Side-chain swaps in a nanobody against a Rhabdothermincola Rieske protein

The surface covered by the nanobody centred on a largely extended stretch of a Rieske 2Fe-2S domain-containing protein from Rhabdothermincola, where exposed backbone and hydrophobic side chains lay between charged residues. All structures and binding outcomes described here came from computational prediction, not measurement.

Target sequence: MGWTPVARSETVEPGAVVEITLDGREVVLWRGRSGVICVMDARCPHQWSPLGAEGRVDGDELVCTAHFWRFDREGCGTKVTVLGRRDPKADIRVHPSRERDGVVEVLLGTAQLEGPPQAEGGVAR

Starting nanobody: DVQLQESGGGLVQAGGSLRLSCAASGSIDSLYEIGWWRQAPGKEREFVARIYGGGAKKLADSVKGRFTISIDSAENTLALQMNRLKPEDTAVYYCFAYNDDDYWGQGTQVTVSS

Residues are numbered sequentially along each chain, not by an antibody scheme. At the start, the binder's CDR1 and CDR2 lay along target residues K79 to D87, while CDR3 met target H67 and K79. Each round compared one swap with the parent sequence, the best design up to that point.

Round 1. Y52W in CDR2 appeared to have no effect on predicted binding. The tyrosine had only grazed target V82, whereas the tryptophan rested against target F68. Binder I51 lost its packing on V82, which may have offset the new aromatic contact. The swap was not kept.

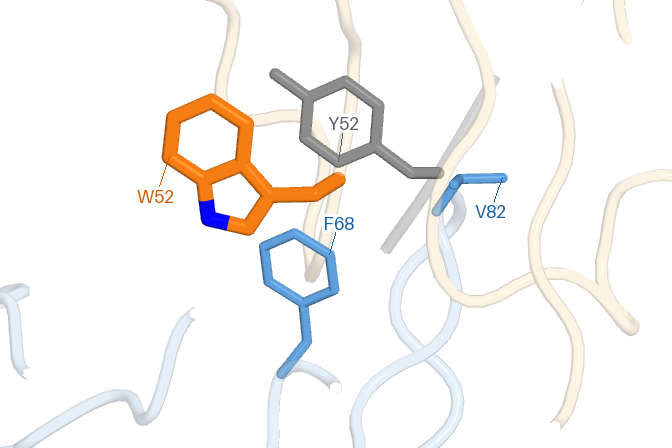
Y52W near target F68 and V82, with the old side chain in gray, the new one in orange and target residues in blue. Only one of the repeated predictions is pictured each time, with dashes for its possible hydrogen bonds; the text follows the consensus of the predictions, so the two can differ.

Round 2. For L31M in CDR1, the predicted effect was neutral. Both residues hydrogen-bonded to target V82 through the backbone, which needs no particular side chain. Elsewhere, binder I34 and S73 gained packing on target V82 and L83, while binder G55 lost its bond to V82 and binder Y98 left target H67. The parent sequence stood.

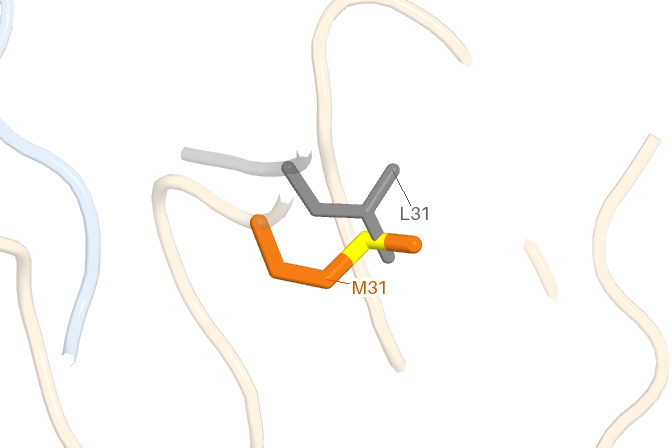
L31M, with no target residue close enough to be drawn.

Round 3. The Y32N variant, changed in CDR1, was predicted to bind worse. The tyrosine had lain across target K79, V80, T81 and D87 and hydrogen-bonded to D87. With asparagine, no reliable binding mode emerged, perhaps because a short amide cannot cover the same surface. Y32 was retained.

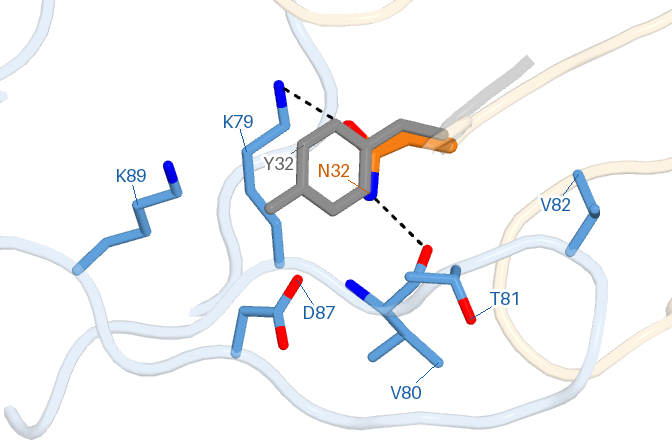
Y32N with target K79, V80, T81, V82, D87 and K89.

Round 4. L31I appeared to leave predicted binding unchanged. The backbone bond to target V82 survived the change in branching. Binder D29 added a backbone hydrogen bond to target T81, and framework residue I71 came away from target L83. The swap was set aside.

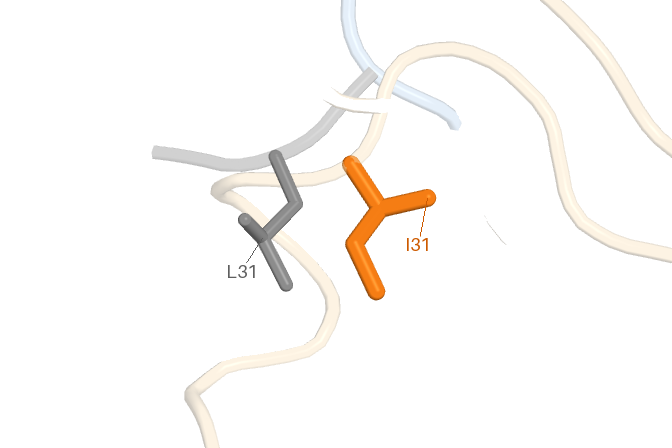
L31I, with no target residue near enough to show.

Round 5. G54E in CDR2 was computed to have no effect. Glutamate preserved the glycine's backbone bond to target T81 and added packing on target V80 and G84. There was evidently room for a side chain, but this one formed no salt bridge, and it was not adopted.

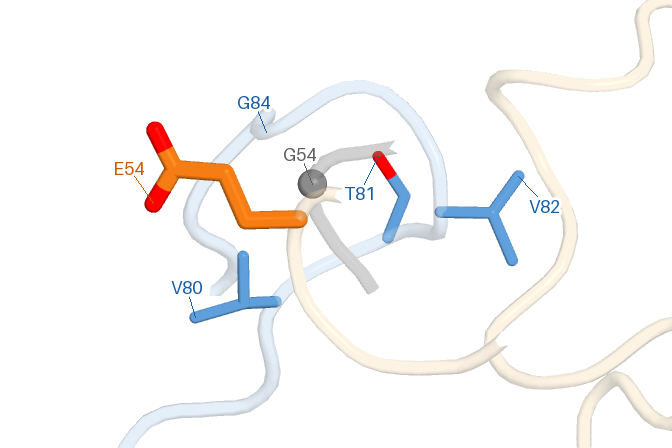
G54E with target V80, T81, V82 and G84.

Round 6. The L31V variant was expected to bind about as well as the parent sequence. Valine kept the backbone bond to target V82 and also packed against it. Binder I28 reached target L83, while binder Y98 lost target H67. The nonpolar residues tried at position 31 thus looked interchangeable, and leucine stayed.

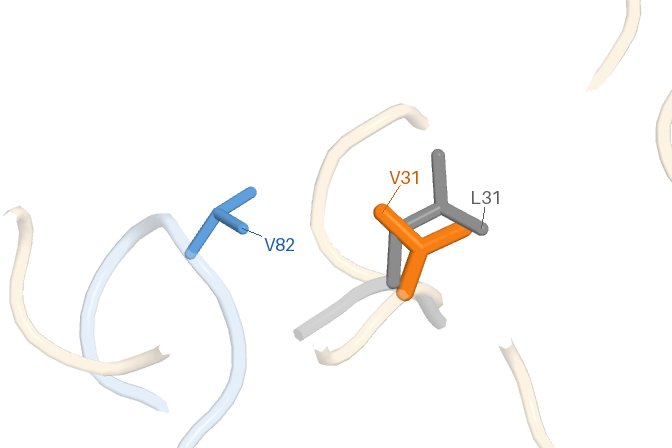
L31V beside target V82.

Round 7. Y98D in CDR3 appeared to improve predicted binding. The tyrosine had packed on target H67 and hydrogen-bonded to target K79, whereas the aspartate formed a salt bridge with K79. Pairing the lysine with an opposite charge probably outweighed the loss of the ring and of binder I51's packing on target V82. This variant became the parent sequence.

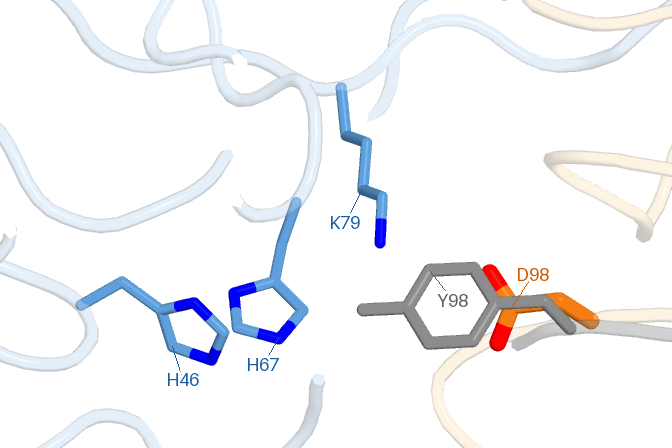
Y98D with target H46, H67 and K79.

Round 8. Y52F was neutral in the prediction. Like the tyrosine, phenylalanine made only glancing contact with target V82, so removing the hydroxyl cost nothing evident in this parent sequence. Y52 remained.

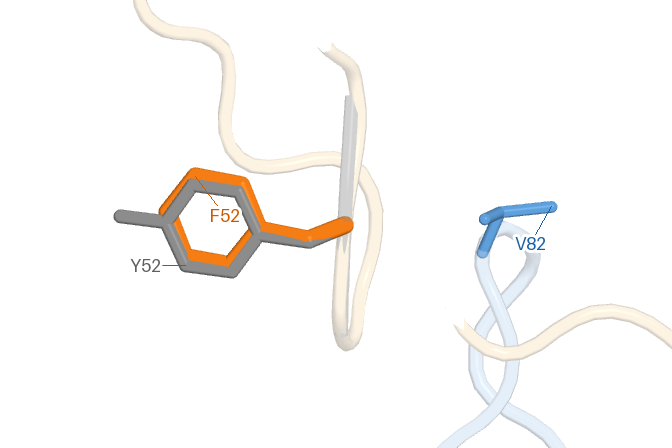
Y52F beside target V82.

Round 9. The G55P variant, changed in CDR2, was modelled as binding about equally well. Proline, which has no backbone NH, lost the glycine's hydrogen bond to target V82 and merely brushed that residue. Binder D29 also lost its bond to the backbone of target L83. The contacts did not explain why these losses were tolerated, and the swap was not kept.

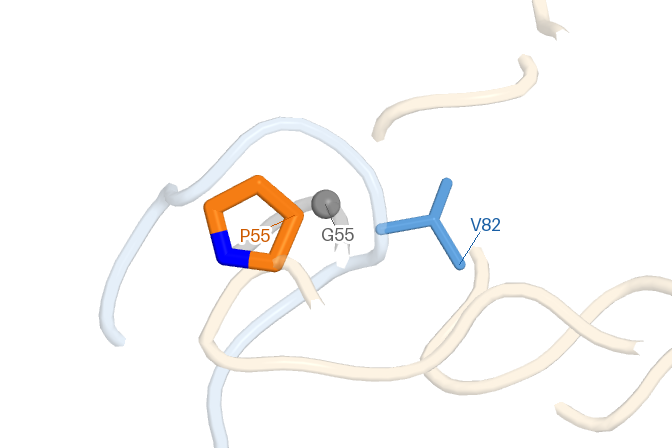
G55P beside target V82.

Round 10. Y32T appeared to impair predicted binding. Threonine still packed on target K79 but gave up V80, T81 and D87, and binder D100 lost its salt bridge to K79. New polar links formed from binder D29, S30 and D98 to target R85, K79 and H67, respectively, but they apparently could not replace the ring. The swap was discarded.

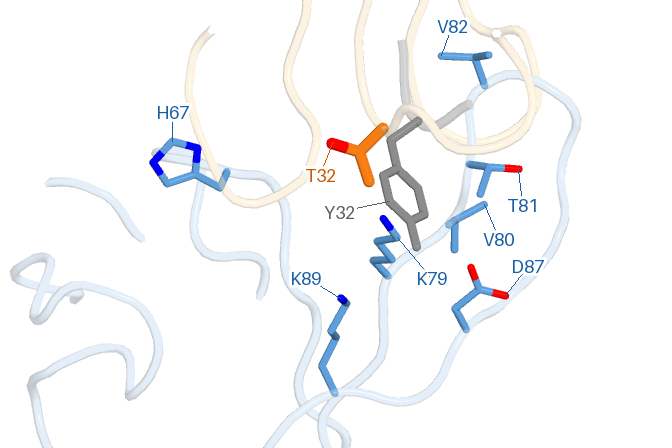
Y32T with target residues including K79, V80, T81 and D87.

Round 11. For Y32I, the prediction was strongly unfavorable. No dependable pose replaced the one in which tyrosine spanned target K79 to D87. Hydrophobicity alone therefore seemed insufficient, since isoleucine offers neither a flat face nor a hydroxyl for D87. The parent sequence was unchanged.

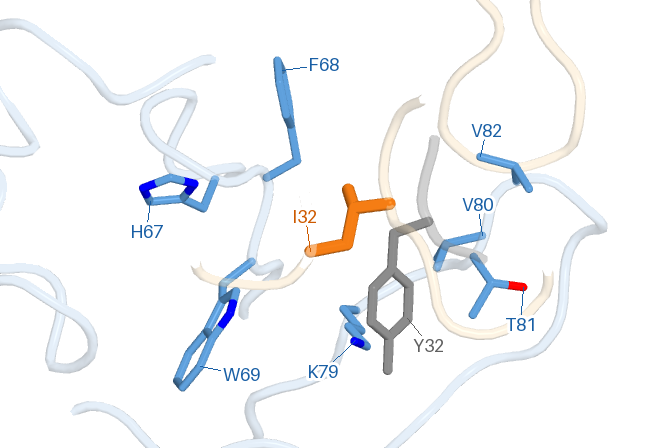
Y32I with target residues including H67, F68, K79, V80 and T81.

Round 12. The G55F variant was predicted to bind about as well as the parent sequence. Phenylalanine exchanged the backbone bond to target V82 for packing on target V63 and F68, and binder Y52 also settled against F68. The trade seemed even, and G55 stayed.

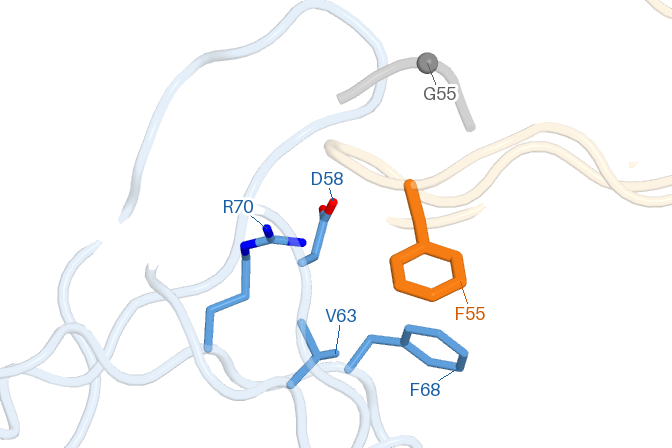
G55F with target D58, V63, F68 and R70, the old binder being laid onto the new pose.

Round 13. G54W appeared to strengthen predicted binding. Tryptophan kept the backbone bond to target T81, added one to V82, and packed on target R70, V80, G84 and R86. Its broad ring suits the flat faces and aliphatic stems of arginines, which may explain why it helped where glutamate had not. Binder E33 gained a salt bridge to target R125, and binder R50 packed on target F68. Binder D29 exchanged its earlier hydrogen bonds to target T81, L83 and R85 for a backbone-to-backbone bond with L83. The swap joined Y98D in the parent sequence.

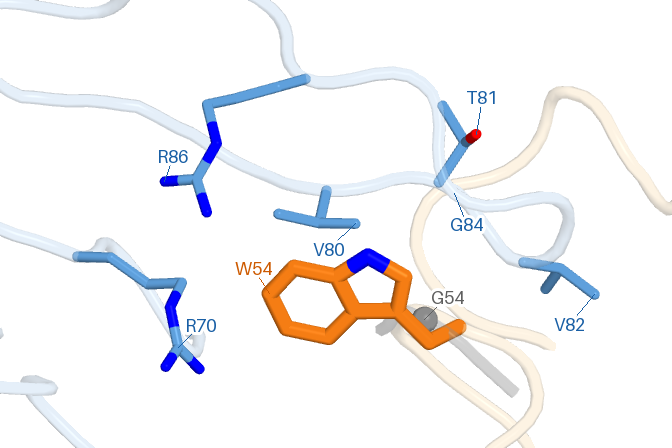
G54W with target R70, V80, T81, V82, G84 and R86.

Round 14. Y52F, now alongside W54, was computed to be unfavorable. In this parent sequence the tyrosine packed on target F68, but phenylalanine only skimmed target T81 and V82. The binder's R50 lost F68 and its E33 lost target R125, while D29 returned to earlier hydrogen bonds and I71 packed on V82. A swap that was harmless in round 8 probably mattered now because Y52 had a contact to lose, although the hydroxyl's role was unclear. Y52 was retained.

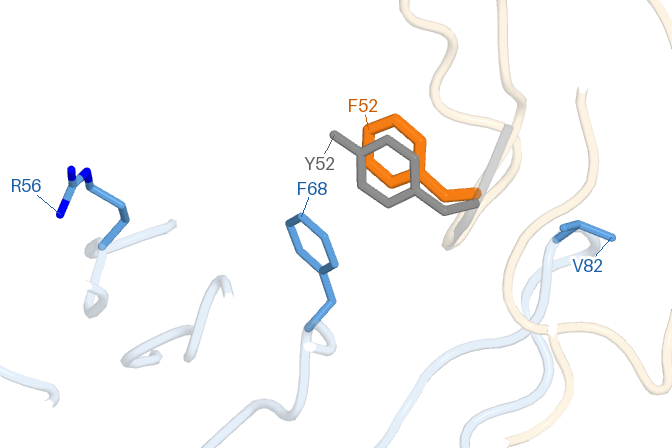
Y52F with target R56, F68 and V82.

Round 15. The Y32R variant was expected to bind far worse. The tyrosine had by now added packing and a hydrogen bond with target K89 to its earlier contacts, whereas arginine yielded no credible pose. As with the other replacements, loss of the ring was a likely cause, possibly compounded by a positive charge near target K79 and K89. The swap was dropped.

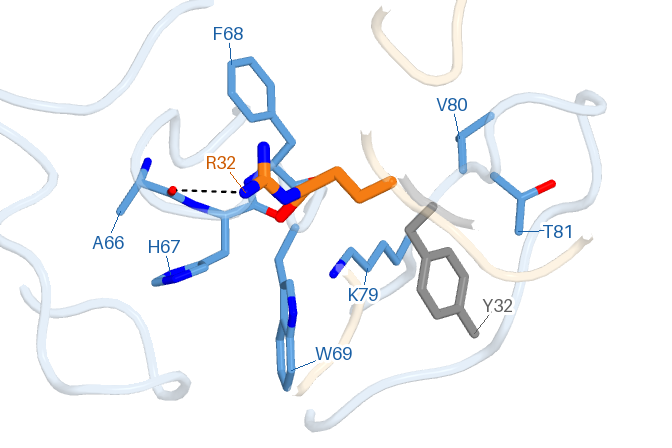
Y32R with target residues including H67, F68, K79, V80 and T81.

Round 16. G53E in CDR2 appeared to improve predicted binding. Glycine had made only marginal contact with target V80, T81 and V82. Glutamate packed on V80 and formed a salt bridge with target R70, finding the charged partner it had lacked at position 54. This seemed to outweigh the lost packing of binder R50 on target F68 and binder W54 on target R86. The swap was carried forward.

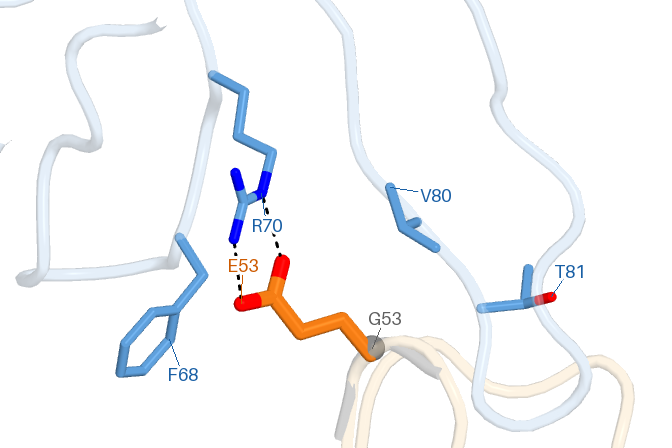
G53E with target F68, R70, V80 and T81.

Round 17. For L31E, the predicted effect was strongly unfavorable. Leucine had bonded to target V82 through its backbone, and with glutamate the complex could not be placed reliably. That contact did not explain the result. Because methionine, isoleucine and valine had been tolerated in the starting design, a charge may have disturbed a nonpolar site supporting CDR1. L31 stayed.

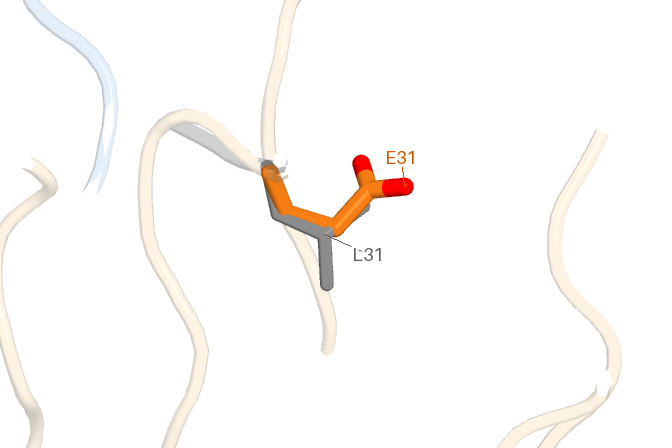
L31E laid onto the earlier design's pose, with no target residue close enough to be drawn.

The best design overall combined Y98D, G54W and G53E. It was predicted to bind far better than the start, with a confidently modelled interface.

Final nanobody: DVQLQESGGGLVQAGGSLRLSCAASGSIDSLYEIGWWRQAPGKEREFVARIYEWGAKKLADSVKGRFTISIDSAENTLALQMNRLKPEDTAVYYCFADNDDDYWGQGTQVTVSS

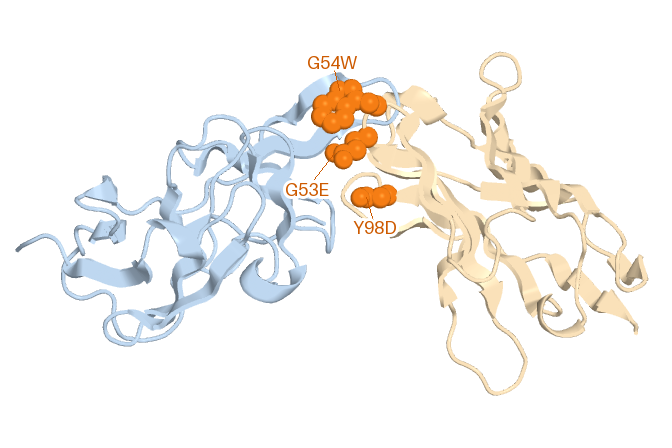
The final complex, with the target in pale blue, the binder in pale orange and side chains that differ from the start as orange spheres.

The predictions favored a binder that paired its CDR1 and CDR2 backbone with target T81, V82 and L83 and laid broad rings on either side. Tyrosine at binder position 32 covered target K79, V80, T81 and D87 and hydrogen-bonded to D87 and K89. Tryptophan at 54 covered target R70, V80 and G84, and with it present, tyrosine was preferred to phenylalanine at 52, against target F68.

Acidic side chains were favored where they reached a basic partner: glutamate at 53 for target R70 and aspartate at 98 for target K79. In the final model, binder D100 also paired with target K89, and binder D98 and D102 with the terminal R125, although no swap tested these pairings separately. Position 55 tolerated proline or phenylalanine without gain, and position 31 accepted each nonpolar residue tried. The predictions argued against putting glutamate at 31, removing the Y52 hydroxyl once W54 was in place, or replacing Y32 with a smaller, aliphatic or positively charged residue.